# Designing a minibinder against a clostridial PD-(D/E)XK endonuclease-like domain

A surface that mixes aromatic rings with charged groups poses a chemical problem: a binder must cover the nonpolar parts without stripping polar groups of water and leaving them unpartnered. The site studied here, on a PD-(D/E)XK endonuclease-like domain-containing protein from Clostridia, presented such a mixture. All structures and outcomes were computed, and none came from an assay.

Target sequence: MIITNKLNLPHALVDMAQRNLELKPNEYRVTSLLKGIRETILERRHKDEIEQDVSDMIWLLFGTAVHSIIEHHKEGDYEFKEERIKVCIGDYILSGQFDLYNAETKTITDYKTCSVWKVIFGDYSDWRKQTLIYAYMISRFGFDVENAEIVALMKDHSKRDAKIKDNYPPLPVQKITFHFTAEDFIEIEEWLNQRFAEIAEAEKLPDEQLPLCTPEERFNTGDKYAVMKKGRKTALRVLDTKEEAEAWKAANGGDYIEIRPGEDKKCLEYCSVCKFCNYYKEVVANVGQPETIQCGS

Starting binder: SLAGVDLRALTQAEFDDWAHALARQPDDAGALEHLARVVRENQRVKVQLMRWYQKYQEEVPPELVRAVEDVLRS

In silico complex, binder last:
Amino acid sequence: MIITNKLNLPHALVDMAQRNLELKPNEYRVTSLLKGIRETILERRHKDEIEQDVSDMIWLLFGTAVHSIIEHHKEGDYEFKEERIKVCIGDYILSGQFDLYNAETKTITDYKTCSVWKVIFGDYSDWRKQTLIYAYMISRFGFDVENAEIVALMKDHSKRDAKIKDNYPPLPVQKITFHFTAEDFIEIEEWLNQRFAEIAEAEKLPDEQLPLCTPEERFNTGDKYAVMKKGRKTALRVLDTKEEAEAWKAANGGDYIEIRPGEDKKCLEYCSVCKFCNYYKEVVANVGQPETIQCGS
Amino acid sequence: SLAGVDLRALTQAEFDDWAHALARQPDDAGALEHLARVVRENQRVKVQLMRWYQKYQEEVPPELVRAVEDVLRS
């Protein structure tokens, strides 16, 4: 990875951005399994060609800073933390990092930095899956894991908004708890086996034939369905599903339904390998500027 | 003797010293059985073993690493 510093930011920030974890050839991080296979394989193949500026990495550095605080914690008699827990899954090594496990409470604690909007929307399925994978890995060493606890630190929390907005978190920190069942462990083991089978097949493919990232993996905003009337440019109503749009049209009038395609926000704003991705070049980048290809910053 | 040490009374640093001594005698079945018995009955010692394993697994004989993994999983 090539790190640039266009703003001439202080050396401490550059040093944090340049930290590197060397992986074995058959080793994948938990976070790599949770993103699209295409993104993961392109990152591995093109690691020396990826360019990022320090100013584009500031939010990742917040996560590193929180981790540094946790490193000063003196573990109790029944607690351990791990920067690189490893388990074998077939011919692969799965590695991950969790902040704390307590054998008395059978609980993983993990610290996340996030937007206040993560908490407002309340979809924690990604965090639940990540911590369940850590729970599985810890269980492979003979420790029971029954719970995960996320401590969410909302980097953009506003005290003013907390006072005046309904549905706004009252404090800049939120605790979220997950409970794991025996069925969860069976399902995540199956998912891990299938995911590595998919990785094994994808490793054989050239870049252009890699599986397309799913809409979820692309952070696709979703299609909208506008009820339109002939002679009007603005929609009478915009709905989230075709069924809702058809029902509204039947009840309230309108002439036809216009589909407004969703946007691939990750490809546009966050993907570090978009310049190696034919889907990005051929589909995402073509929307407004045919002569201009922009990579996710 | 390694089998004669009360593992329940050790600090982490003292446990690490004991485990390193075992690494120099990795075929000491009495010490391994003693470790396995204490680990099954005492979660604090199990956590000490996990911490030692995390830190030192690449610095000790592979046969001891496998035995420790078996003890942890039992």
């Amino acid at each position: 990875m090539i790190i640039t510093n266009k703003l001439n930011l202080p050396h401490a920030l550059v040093d944090m951005a340049q930290r590197n974890l060397e992986l074995k050839p058959n080793e994948y991080r938990v976070t790599s399994l949770l993103k699209g296979i295409r993104e993961t394989i392109l990152e591995r193949r093109h690691k020396d060609e990826i360019e990022q500026d320090v100013s584009d990495m500031i939010w990742l550095l917040f996560g590193t800073a929180v981790h540094s605080i946790i490193e000063h914690h003196k573990e109790g008699d029944y607690e351990f933390k791990e920067e690189r827990i490893k388990v074998c899954i077939g011919d692969y090594i799965l590695s991950g990092q969790f902040d704390l496990y307590n054998a008395e409470t059978k609980t993983i604690t993990d610290y996340k930095t996030c937007s206040v909007w993560k908490v407002i929307f309340g979809d924690y399925s990604d965090w639940r899956k990540q911590t369940l994978i850590y729970a599985y890995m810890i269980s492979r060493f003979g420790f029971d894991v029954e719970n995960a606890e996320i401590v969410a630190l909302m980097k953009d929390h506003s005290k003013r908004d907390a006072k005046i907005k309904d549905n706004y978190p009252p404090l800049p920190v939120q605790k979220i708890t997950f409970h794991f069942t025996a069925e969860d462990f069976i399902e995540i083991e199956e998912w891990l086996n299938q995911r590595f089978a998919e990785i094994a097949e994808a490793e054989k493919l050239p870049d252009e034939q890699l599986p397309l990232c799913t809409p979820e993996e692309r952070f696709n905003t979703g299609d909208k369905y506008a009820v339109m009337k002939k002679g009007r440019k603005t929609a009478l109503r915009v709905l989230d599903t075709k069924e809702e749009a058809e029902a509204w049209k039947a009840a309230n009038g309108g002439d036809y339904i216009e589909i407004r395609p969703g946007e691939d926000k990750k490809c546009l704003e966050y993907c570090s390998v978009c310049k190696f991705c034919n889907y990005y070049k051929e589909v995402v980048a073509n929307v407004g500027q045919p002569e201009t290809i922009q990579c996710g910053s | 003797s390694l089998a004669g040490v009360d593992l329940r009374a050790l600090t982490q640093a003292e446990f690490d010293d004991w485990a390193h001594a075992l690494a120099r005698q990795p075929d000491d079945a009495g010490a391994l059985e003693h470790l396995a018995r204490v680990v099954r009955e005492n979660q604090r010692v199990k956590v000490q073993l996990m911490r030692w394993y995390q830190k030192y697994q690449e610095e000790v004989p592979p046969e001891l690493v496998r035995a420790v993994e078996d003890v942890l999983r039992s």

The 74-residue binder met the target mainly through helix 3, supported by helix 4. Each mutant was built on, and compared with, the best design so far, called the template.

## R44M and R51K

Binder R44 lay against target D77 and Y78, while R51 touched target E75 and hydrogen-bonded to the backbone of G76 and E79. Carrying R44M and R51K, the binder formed a weaker predicted interaction than the template, and both were discarded.

M44 kept arginine's neighbors. K51 preserved the backbone bonds, formed a salt bridge with target E75 and reached F80, but binder Q54 lost its bond to the backbone of target K81. Neither mutation could be blamed individually.

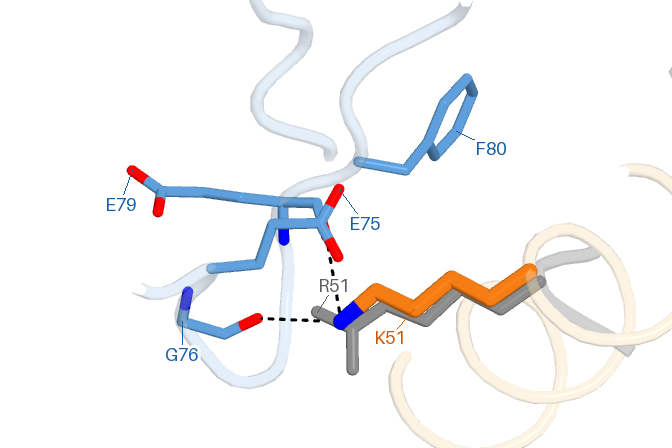
R51K near target E75, G76, E79 and F80, with the old side chain gray, the new one orange and target residues blue. The close-ups each come from a single predicted structure, whose polar contacts are dashed; some don't hold up in repeat predictions, and the text doesn't count them.

## Q43M and R44L

Binder Q43 rested on target Y78, and R44 on D77 and Y78. With Q43M and R44L engineered in, the target found an essentially unchanged partner in the model, so the template stood.

M43 extended to target A103 and F143, and L44 retained the old contacts. However, binder V47 left target F80 and R51 stopped packing on E75, losses that may have offset the gains.

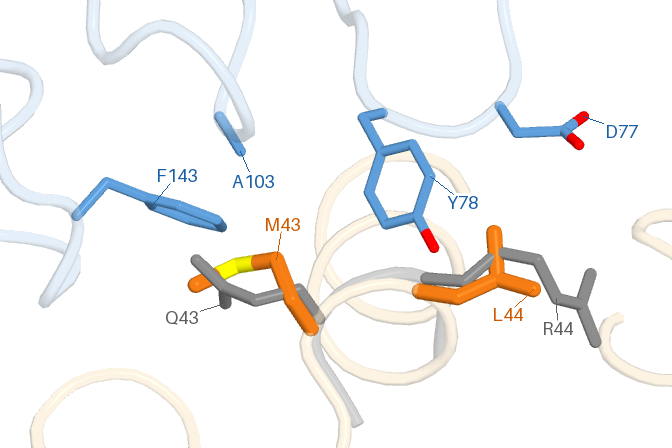
Q43M and R44L with target D77, Y78, A103 and F143.

## R51K and E69V

Binder R51 touched target E75 and bonded to the G76 and E79 backbone, whereas E69, on helix 4, had no steady contact. Together, R51K and E69V appeared to favor predicted binding, and this mutant became the template.

K51 kept those interactions and added packing on target F80, although binder V47 lost that contact. V69 only grazed target F141. Since R51K had also appeared in a poorer mutant, the gain could not be assigned to lysine alone.

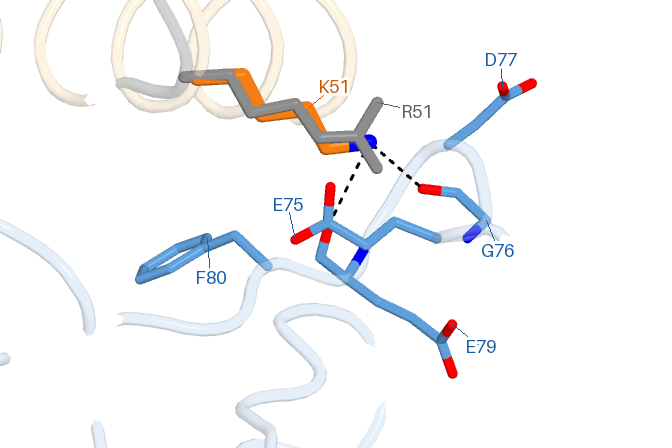
R51K beside target E75, G76, D77, E79 and F80.

## M50E

Binder M50, on helix 3, packed against three target phenylalanines, F80, F141 and F143. Carrying M50E, the binder was predicted to interact far more weakly than the template, and methionine was retained.

E50 touched target F80 and F143 but lost F141. A carboxylate among these rings probably gave up water without finding a compensating partner.

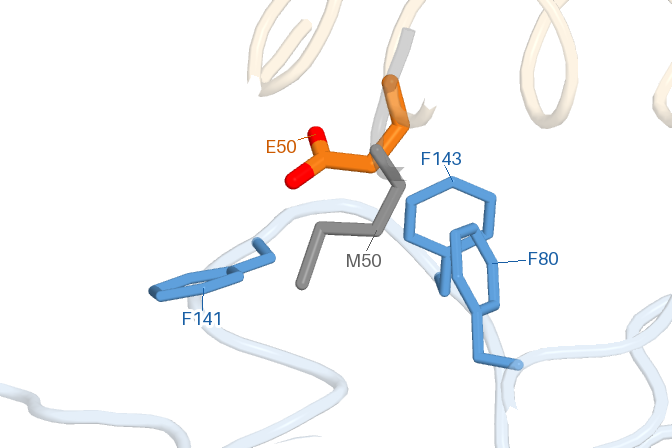
M50E among target F80, F141 and F143.

## M50V and Y53F

Binder M50 bridged the target's three phenylalanines, and Y53 leaned on F141. With M50V and Y53F introduced, the target was predicted to find a far looser partner, and the pair was rejected.

The complex could not be modelled with confidence, so contacts offered no explanation. Valine's shorter reach or the missing tyrosine hydroxyl might have mattered, but the two were not separated.

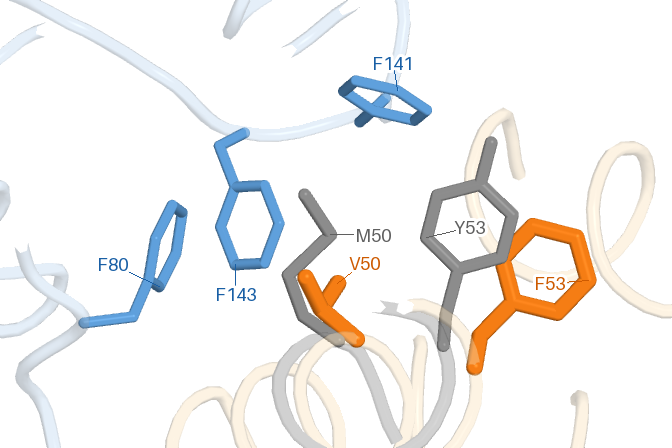
M50V and Y53F with target F80, F141 and F143.

## Q54F

Binder Q54, on helix 3, had started out hydrogen-bonded to target E82 and the K81 backbone. Taken on its own, Q54F appeared to favor binding in the prediction and entered the template.

F54 packed on target F80, E83, I85 and F98. Binder V47 regained target F80 and K51 formed a salt bridge with E75, while a few peripheral contacts lapsed. Covering this largely nonpolar strand surface with a ring was probably worth more than the hydrogen bonds, for which water competes.

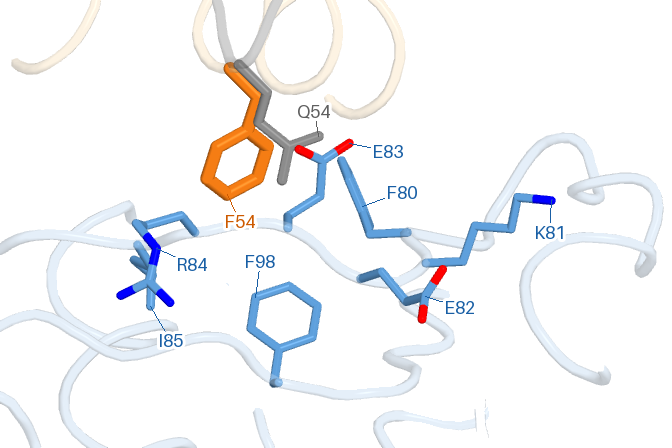
Q54F against target F80, K81, E82, E83, R84, I85 and F98.

## Q43L

Binder Q43 now touched only target Y78. Carrying Q43L, the binder formed a stronger predicted interaction than the template and replaced it.

L43 contacted both target Y78 and A103, plausibly suiting their nonpolar surfaces better than an amide. The earlier M43 had reached further without a net gain, though alongside R44L, so fit may have mattered more than reach.

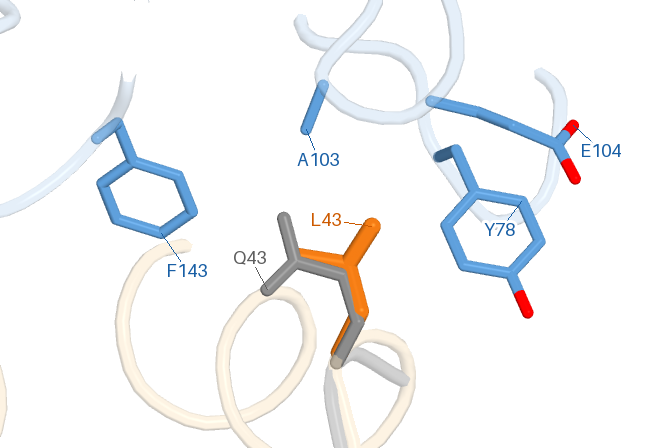
Q43L near target Y78, A103, E104 and F143.

## M50A and E58K

Binder M50 lay on target F80, F141 and F143. E58, in a loop, had initially formed a salt bridge with target K86 but now only brushed it. Given M50A and E58K, the binder was a looser partner in the model, and neither was kept.

A50 lost target F141, and K58 made no steady contact. Binder V47 picked up target F143, while F54 gained F141 and lost F98. Alanine may have underfilled the aromatic cluster, although the charge reversal near target K86 could also have contributed.

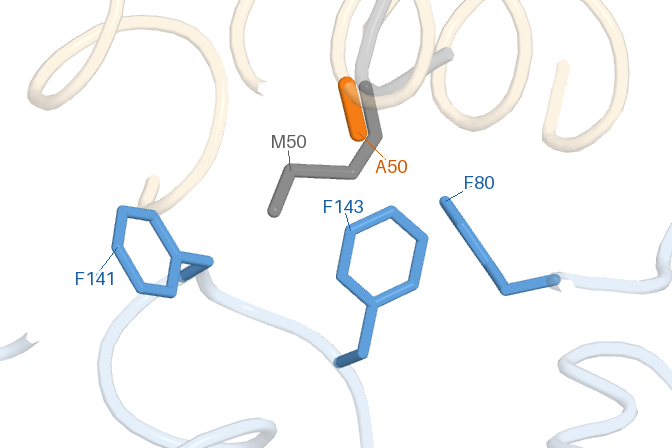
M50A with target F80, F141 and F143.

## L43S

Binder L43 covered target Y78 and A103. Taken on its own, L43S appeared to disfavor predicted binding, and leucine stayed.

S43 scarcely reached target Y78 and lost A103. Like the glutamine comparison, this suggested a preference for a nonpolar side chain large enough to span both.

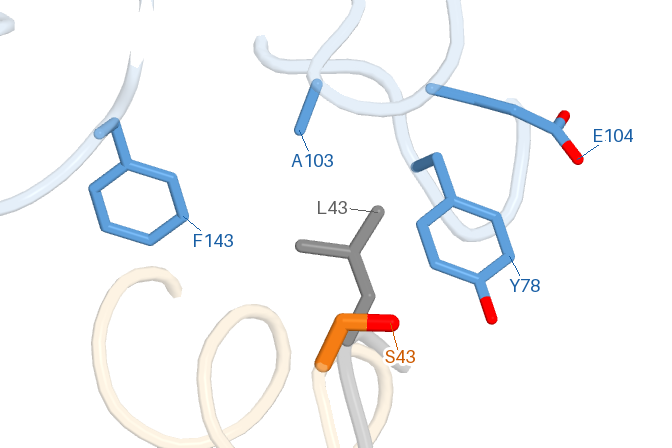
L43S near target Y78, A103, E104 and F143.

## R44M

In this template, binder R44 packed only on target Y78. Carrying R44M alone, the binder roughly matched the template in predicted binding, and the mutation was not adopted.

M44 touched target D77 and Y78, and binder K46 gained packing on target G142. Arginine's charge therefore seemed dispensable here, which left the earlier decline of R44M with R51K without a simple explanation.

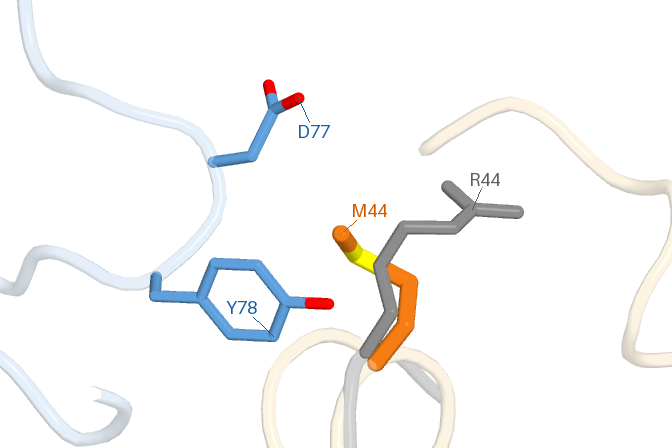
R44M beside target D77 and Y78.

## E58L

Binder E58 made only glancing contact with target K86. With E58L engineered in, the target found a practically unchanged partner in the model, and glutamate remained.

L58 had no steady contact. Removing the acid apparently cost little, which pointed toward M50A in the earlier pair without excluding a penalty specific to lysine.

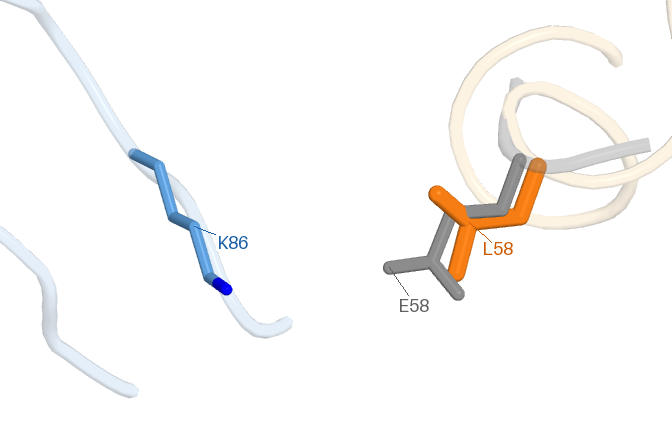
E58L near target K86.

## V47E

Binder V47, on helix 3, sat against target Y78 and F80. By itself, V47E appeared to disfavor predicted binding strongly and was discarded.

E47 touched both rings and target F143, and binder E58 regained its salt bridge. Yet L43 lost target A103, R44 lost Y78, and K51 lost its bond to the G76 backbone. As at position 50, a charge among aromatic rings was probably costly, and here it also seemed to unsettle its neighbors.

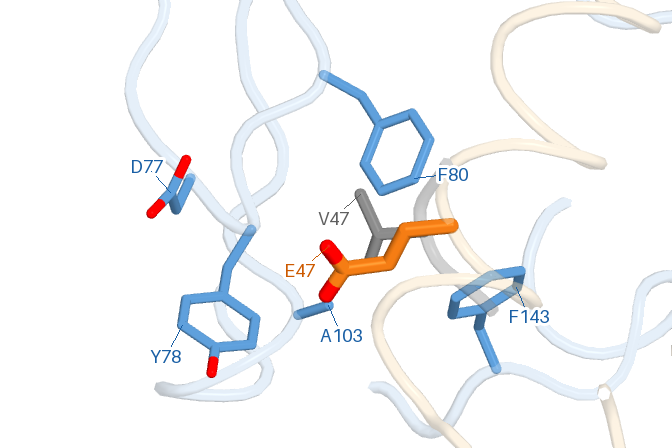
V47E among target D77, Y78, F80, A103 and F143.

## R73Q

Binder R73, on helix 4, packed on target R140 and F141 and hydrogen-bonded to the R140 backbone, placing two positive charges close together. Carrying R73Q, the binder had about the same predicted affinity as the template, which was retained.

Q73 kept the backbone bond and the contact with target F141. Relief from repulsion may have balanced the lost packing on R140.

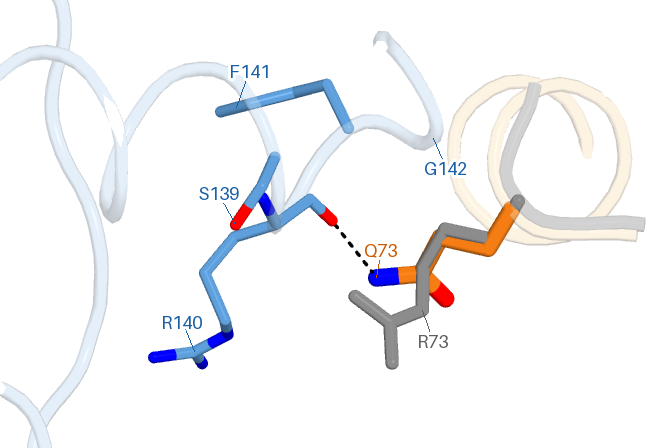
R73Q with target S139, R140, F141 and G142.

## F54M and R73K

Binder F54 covered target F80, E83, I85 and F98, while R73 engaged R140 and F141. With F54M and R73K, the target was predicted to find a looser partner, and both were dropped.

M54 no longer reached target I85 or F98. K73 still touched target F141 and kept a like charge near R140, but lost the backbone bond. Either loss could have explained the decline.

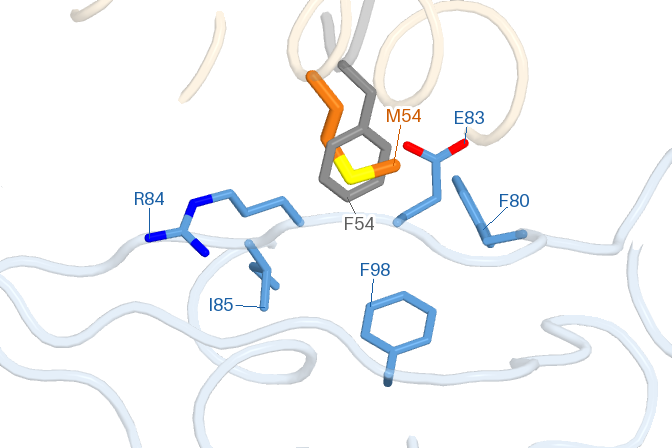
F54M against target F80, E83, R84, I85 and F98.

## R73W

Binder R73 bonded to the backbone of target R140 and packed on R140 and F141. Taken on its own, R73W appeared to disfavor predicted binding heavily, and arginine was kept.

W73 lay against target S139, R140 and G142, losing both the hydrogen bond and the F141 contact. Glutamine had preserved both, suggesting that the bulky indole could not adopt the required geometry.

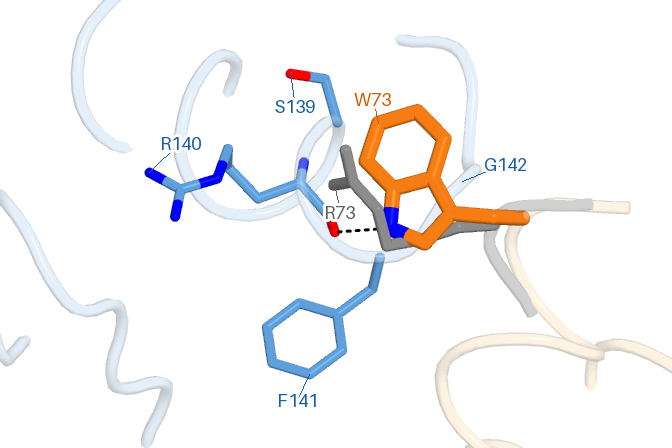
R73W beside target S139, R140, F141 and G142.

## The final design

The best design carried Q43L, R51K, Q54F and E69V. Its predicted binding was far better than that of the starting binder, and its interface was modelled with confidence.

Final binder: SLAGVDLRALTQAEFDDWAHALARQPDDAGALEHLARVVRENLRVKVQLMKWYFKYQEEVPPELVRAVVDVLRS

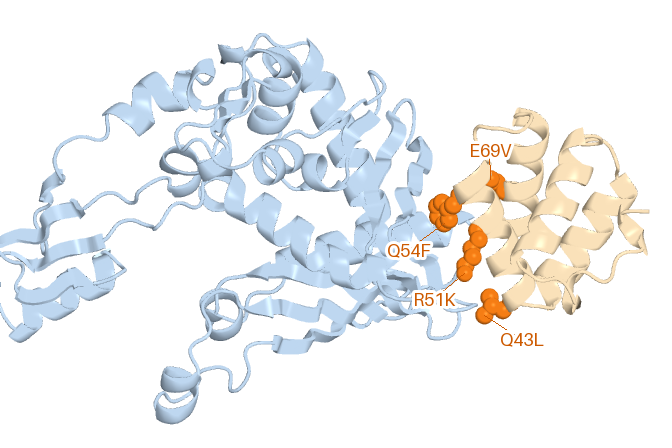
The final complex, with the target pale blue, the binder pale orange and side chains that differ from the start as orange spheres.

## What the target wants from a binder

The predictions favored a nonpolar stripe along binder helix 3: leucine at 43 against target Y78 and A103, valine at 47 against Y78 and F80, methionine at 50 among F80, F141 and F143, and phenylalanine at 54 reaching I85 and F98. Binder Y53 and L72 also covered target F141, although neither was tested alone.

Polar groups bordered this stripe. Binder K46 bonded to the backbone of target G142, and K51 paired with E75 and the G76 and E79 backbone. Position 73 accepted arginine or glutamine, both of which bonded to the target R140 backbone, while positions 44 and 58 tolerated the nonpolar replacements tested singly.

The predictions argued most strongly against glutamate at 47 or 50 and tryptophan at 73. They also disfavored serine at 43 and, on the less certain evidence of double mutants, smaller side chains at 50.